A surface of β-strands flanked by loops, where oily side chains lie among polar and charged ones, poses a chemical problem: a binder must shield the oily groups from water while replacing the hydrogen bonds that the polar groups give up. Here that surface belongs to a bacterial ABM domain-containing protein, and the binder is a 63-residue minibinder. Every structure and effect below is predicted, and none comes from a binding measurement.

Target sequence: MVGCSQSYVVNGAGYLLQYTSTMSYIVHVTAVVKGDLERIEALINDYRYNCLQNQPGMKSFFVCRSLDQPNVFLYTQVFKDADAHKVHIEGDDPKTFFAKMEAENFHFQGRWMAGQEIDSVPSGHLLN

Starting binder: MLEIDGVKVLSISEEHSEKGNVYVIVLYLDEDDNYRVAYGPKSEFLEALKNGKLYEFLKKYRQ

In silico complex, binder last:
Amino acid sequence: MVGCSQSYVVNGAGYLLQYTSTMSYIVHVTAVVKGDLERIEALINDYRYNCLQNQPGMKSFFVCRSLDQPNVFLYTQVFKDADAHKVHIEGDDPKTFFAKMEAENFHFQGRWMAGQEIDSVPSGHLLN
Amino acid sequence: MLEIDGVKVLSISEEHSEKGNVYVIVLYLDEDDNYRVAYGPKSEFLEALKNGKLYEFLKKYRQ
């Protein structure tokens, strides 16, 4: 009997499915914050809104609160390609967000993982 | 793009909490090809995959 031979590419604390084509560029961010959580959430929502308004290359930006860790926010950002992600990280929206966090003396430490969307399934199962 | 149980899945990531719980973050396309995220317990996710019920899990935990 053959068990699942599927392996995952792990970067940091999570799985990242790699994409072998020029499809969407996906970023997952784990953000540990310190400060007023309601205000930080409002700032993050403003940041999300501004990104979606200003950056046509950003297709989606989802924000969640961690179920277990009240000072942790989880992002999922979808860009049309890697160049759109580069435009984002070099653009004004992240700079404005961090400036607002700094102005209120909030702390934000983000760690992110990125990968291209995959367009094929390796032989074998995704999970056991 | 992976297709699992008829669902177009673009990414699966994990959160490991300080309490020892593990959650999954699943980026997928719904029936209208809109991007969606589901975020829920890994144990329920794996059980759903075993039983061919991924979309039920995704609907339950859709953000």

Edits are numbered on the binder. Each variant is made from the best design so far, called the parent sequence, and compared with it.

Is the binder predicted to be worse after Glu14Gln/Leu27Asp? Yes, it binds worse in the model. The edits remove a charge from strand 2 and add one to strand 3. Neither version settles into a reliable pose, so contacts cannot explain the loss, and the starting binder stays.

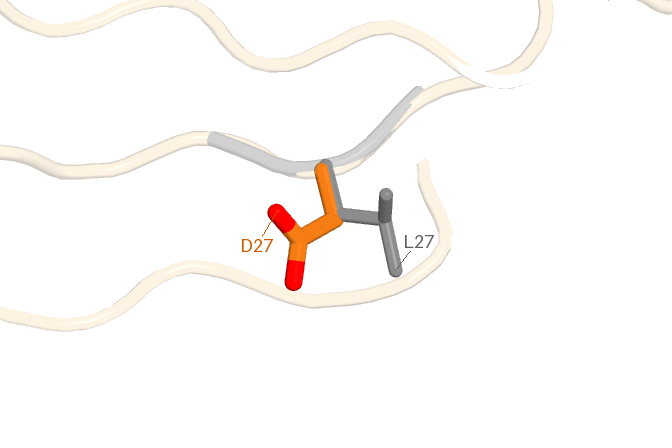
Leu27Asp, with the old side chain gray and the new one orange; target residues, blue in close-ups, are too distant to appear here. In every panel, a dashed line is a polar contact in that particular model; only those that persist from model to model count as bonds in the text.

Does Glu3Met/Glu15Arg gain or lose predicted affinity? It loses affinity. Acidic side chains on strands 1 and 2 give way to a nonpolar and a basic one, but the binder's placement remains uncertain and offers no explanation.

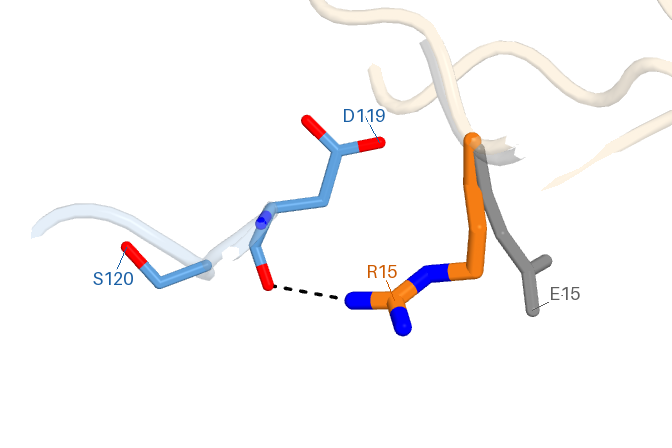
Glu15Arg, with target Asp119 and Ser120.

Does Ser13Ala/Glu15His improve predicted recognition of the target? Yes, greatly, and this variant becomes the parent sequence. A well-defined pose appears, with strand 2 laying Ala13 against target His28 and His15 against target Leu74. A methyl group and a ring plausibly cost less to bury there than a hydroxyl and a carboxylate, though their contributions cannot be separated.

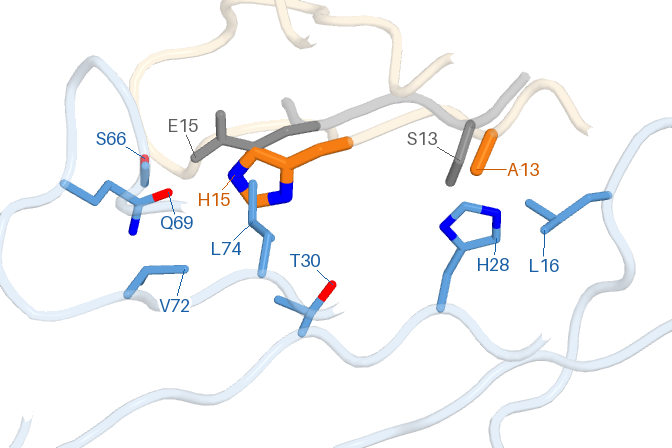
Ser13Ala/Glu15His, with target residues including His28, Thr30 and Leu74.

Is the computed effect of Val9Tyr/Lys42Thr on affinity positive, negative or null? Negative. Position 9 on strand 2 only grazes target Ile118 with either side chain, and position 42 in the helix has no lasting target contact. The interface does not account for this loss.

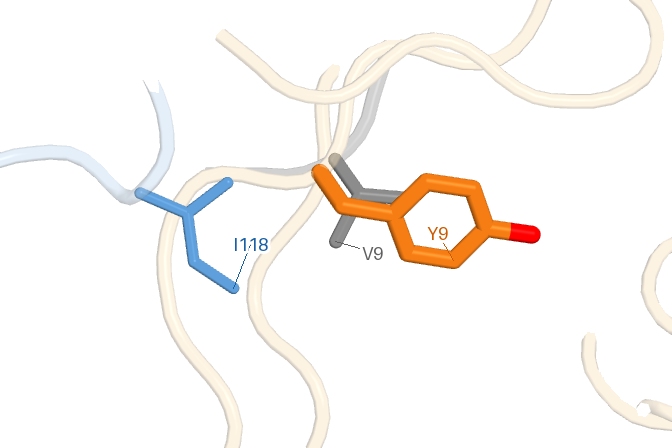
Val9Tyr, with target Ile118.

Is Met1Ser/His15Thr bad news for predicted binding? Yes, binding suffers. Ser1 keeps the backbone hydrogen bond to target Ile118 and adds one to Glu117. However, Thr15 only brushes target Thr30 and Leu74, whereas histidine rested against the leucine, and binder Glu18 stops packing against target Gln69. Threonine may be too short for this spot.

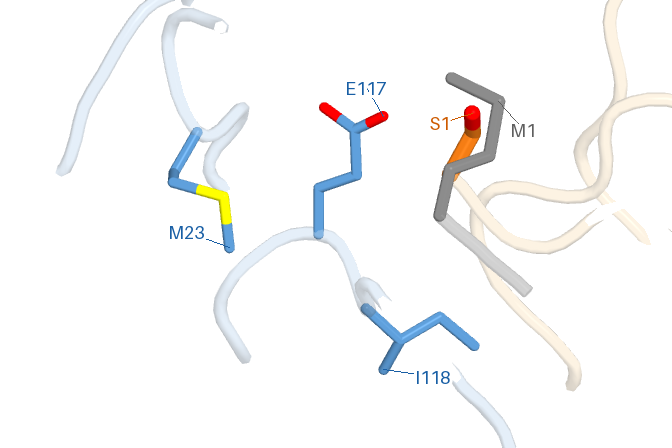
Met1Ser, with target Met23, Glu117 and Ile118.

Does Tyr23Lys/Tyr39Ala make a worse binder in the model? Yes, far worse. In the parent sequence, Tyr23 on strand 3 lies against target Leu67 and Asp68 and hydrogen-bonds to the aspartate. Tyr39 on strand 4 covers target Cys64, Ser66, Leu67 and Leu74 and hydrogen-bonds to the Leu67 backbone. Without them, no dependable pose remains. Tyrosine's combination of a broad ring and a hydroxyl probably suits this mixed surface.

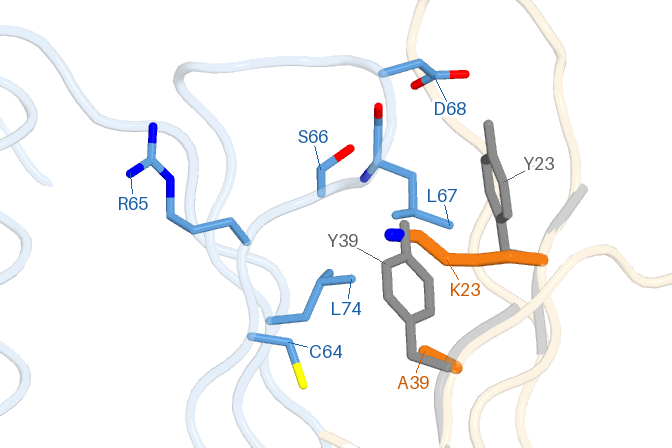
Tyr23Lys/Tyr39Ala laid onto the earlier pose, with target residues including Leu67, Asp68 and Leu74.

Is affinity expected to rise or fall with Ile12Ala/Glu18Ser? It falls. Ile12 on strand 2 touched target Leu126, whereas alanine just skims target His28. In the loop, Ser18 hydrogen-bonds to target Gln69 but loses glutamate's packing there. Binder His15 gains a hydrogen bond to Gln69, yet the backbone bonds from binder Met1 and Leu10 to target Ile118 disappear, which may outweigh it.

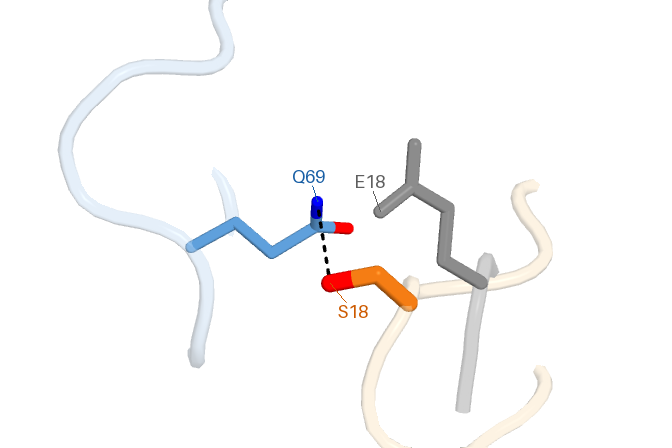
Glu18Ser, with target Gln69.

Does Ser11Leu/Leu27Ala confer better recognition in the model? No, recognition worsens sharply and the pose becomes unreliable. Ser11 on strand 2 hydrogen-bonded to target Gln18 and His28, which a leucine side chain cannot do. Leu27 sat against target Ile26 and Val78, which alanine is probably too small to cover. Either change could be responsible.

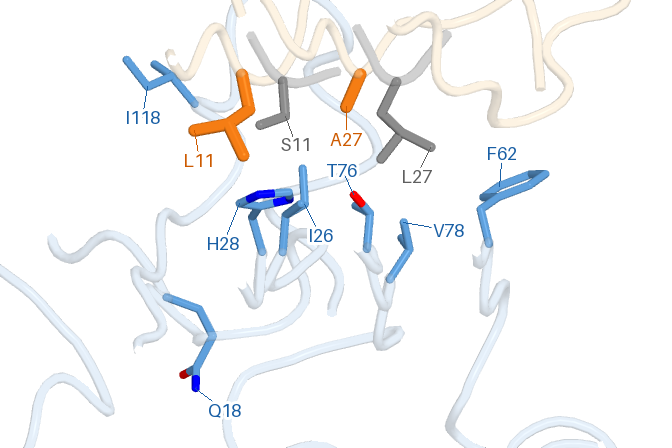
Ser11Leu/Leu27Ala, with target residues including Gln18, Ile26, His28 and Val78.

Does Leu10Gly/Ser11Asp have a positive, negative or null effect on predicted affinity? Negative. Gly10 on strand 2 retains the backbone bond to target Ile118 but has no side chain to lay against Glu117. Asp11 still reaches target Ile26 and His28 but drops the hydrogen bond to Gln18. Binder Ile25 and Tyr35 also lose contacts, suggesting that the fit loosens beyond the edited strand.

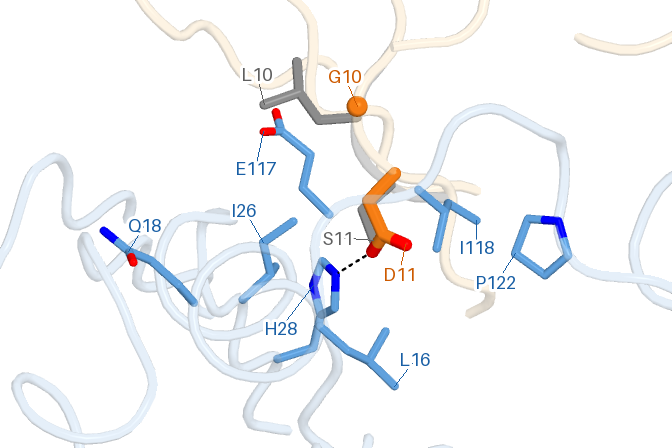
Leu10Gly/Ser11Asp, with target residues including Gln18, His28, Glu117 and Ile118.

Does Leu2Glu/Lys42Tyr spell trouble for modelled binding? Yes, binding weakens. Leu2 on strand 1 nestled against target Val121 and Leu126, while glutamate lies against Ser120 and Val121. A charge may be unwelcome beside these oily residues. Position 42 still makes no stable target contact, although an indirect effect from it remains possible.

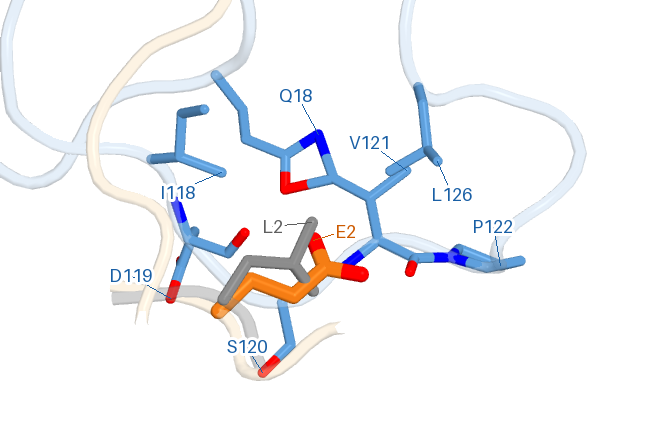
Leu2Glu, with target residues including Ser120, Val121 and Leu126.

Is the binder predicted to be worse after Met1Pro/Tyr35His? No, it binds better in the model, and both edits enter the parent sequence. His35 on strand 4 keeps tyrosine's packing against target Lys59, Ser60, Phe62 and Val78, while its hydrogen bond moves from Lys59 to Ser60. Pro1 gives up the backbone bond to target Ile118 and touches that loop only lightly. The smaller ring may fit better, or proline may stiffen the terminus.

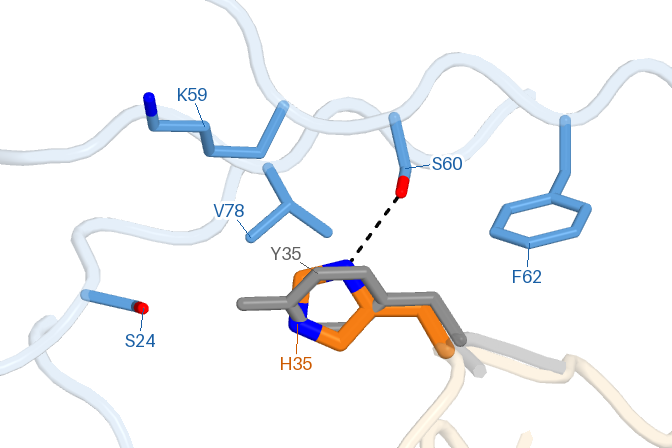
Tyr35His, with target residues including Lys59, Ser60, Phe62 and Val78.

Does Lys19Leu/Arg62Leu gain or lose computed affinity? It gains, and becomes the parent sequence. Both edits lie in loops. Leu19 still packs against target Asp68 but lacks lysine's hydrogen bond to its backbone, and position 62 stays out of steady contact. Binder Leu27 newly meets target Thr76, which may signal closer seating, though the contacts leave the cause unclear.

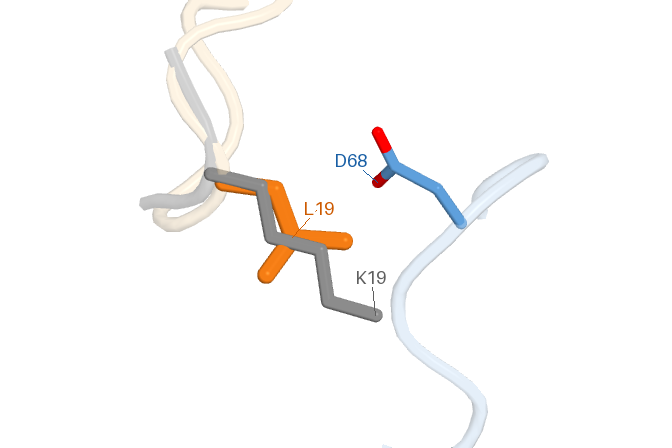
Lys19Leu, with target Asp68.

Does Leu10Phe/Leu27Lys improve predicted recognition? No, it becomes much poorer, with no trustworthy pose. Leu10 lay against target Glu117, and Leu27 against target Ile26, Thr76 and Val78. Burying a charge on that largely nonpolar patch is likely costly, although Phe10 could also crowd its surroundings. Aspartate, alanine and lysine at position 27 have all accompanied losses, always alongside another edit.

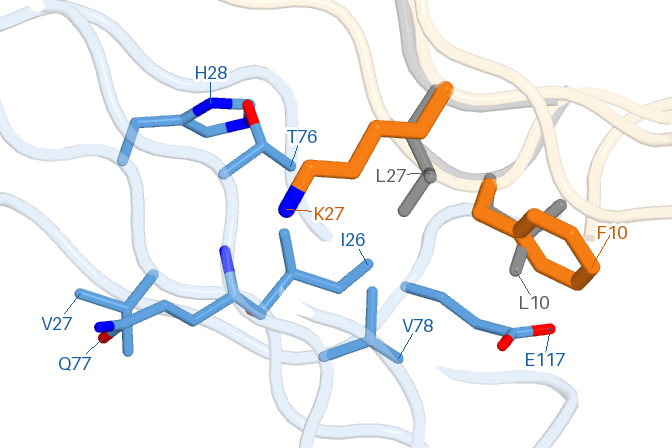
Leu10Phe/Leu27Lys laid onto the earlier pose, with target residues including Ile26, Thr76, Val78 and Glu117.

Is the expected effect of Pro1Met/Glu18Ser on affinity positive, negative or null? Strongly negative. Met1 regains its backbone bond to target Ile118, but binder Leu10 loses its own. Ser18 keeps hydrogen bonding to target Gln69 without packing against it. This echoes the earlier Ser18 variant, including the new bond from binder His15 to Gln69, so glutamate's longer side chain may help hold the interface in place.

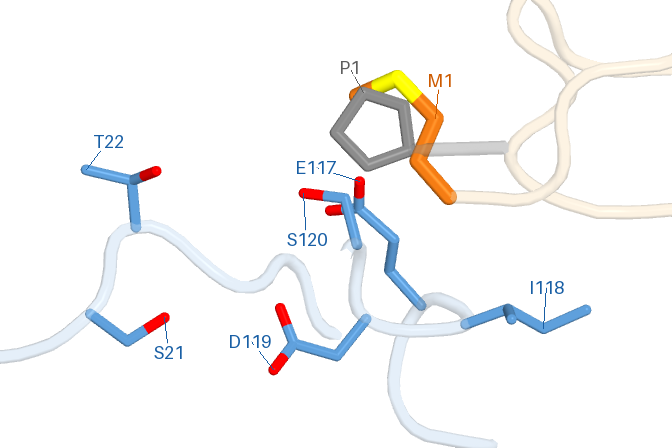
Pro1Met, with target residues including Glu117, Ile118 and Asp119.

Is Pro1Met/His35Tyr bad news for predicted binding? Yes, binding drops. Met1 again bonds to the backbone of target Ile118, while Tyr35 covers the same target residues as histidine without the hydrogen bond to Ser60. Undoing the pair supports its earlier benefit but does not show which edit matters more.

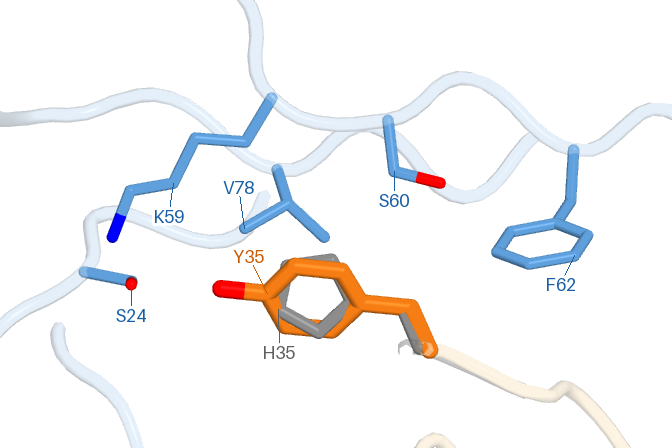
His35Tyr, with target residues including Lys59, Ser60, Phe62 and Val78.

Does Asn21Ser/Ile25Phe leave a worse binder in the model? Yes, by a wide margin. On strand 3, the shorter Ser21 loses asparagine's hydrogen bond to target Asp68, and Phe25 packs against target Leu74 instead of His28. Binder Tyr39 gains contact with target Cys64 but loses its bond to the Leu67 backbone, perhaps because the bulky new ring disturbs it.

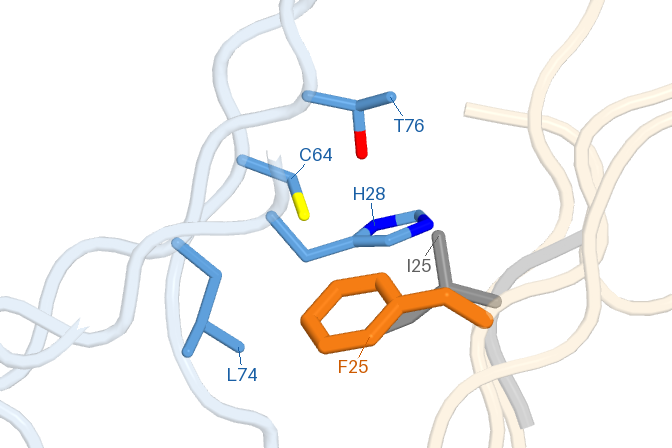
Asn21Ser/Ile25Phe at position 25, with target His28, Cys64, Leu74 and Thr76.

Does Leu2Val/Glu3Ile gain or lose predicted affinity? Neither; it is about the same, and the parent sequence stands. Val2 lacks the backbone bond that Leu2 now makes to target Ile118, but packs along target Ile118 through Val121, which may compensate. Neighboring position 3 has no persistent target contact before or after.

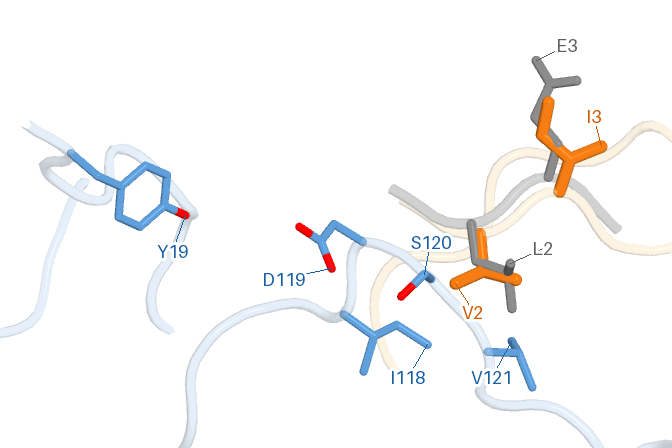
Leu2Val/Glu3Ile, with target residues including Ile118, Ser120 and Val121.

The best design overall carries Met1Pro/Ser13Ala/Glu15His/Lys19Leu/Tyr35His/Arg62Leu. It has a well-defined modelled interface and is predicted to bind far better than the start.

Final binder: PLEIDGVKVLSIAEHHSELGNVYVIVLYLDEDDNHRVAYGPKSEFLEALKNGKLYEFLKKYLQ

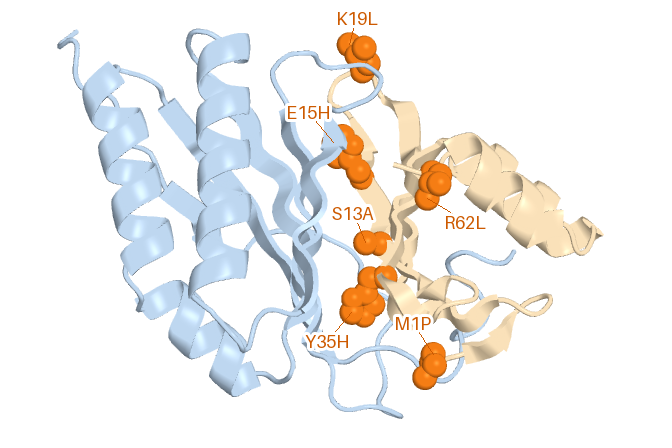
The final complex, with the target pale blue, the binder pale orange and the side chains that differ from the start as orange spheres.

Although paired edits leave individual roles inferred, the predictions favor a binder that covers the target's strands with closely fitting side chains: small Ala13 and aliphatic Ile25 against target His28, a His15 ring against target Leu74, and nonpolar Leu27 over target Ile26, Thr76 and Val78. Binder Val37 adds cover for target Phe62 and Thr76, while small, polar Ser11 and the His35 ring hydrogen-bond to target His28 and Ser60, respectively.

At the target loop from Ser66 to Gln69, they favor side chains that can pack or hydrogen-bond, ideally both: binder Tyr23, Tyr39, Asn21 and Glu18. Near target Ile118, they favor backbone pairing from binder Leu10 and an aliphatic residue at position 2. They disfavor charge at binder positions 2, 15 and 27, extra bulk at 11 and 25, shorter side chains at 18 and 21, and removing the tyrosines at 23 and 39 together.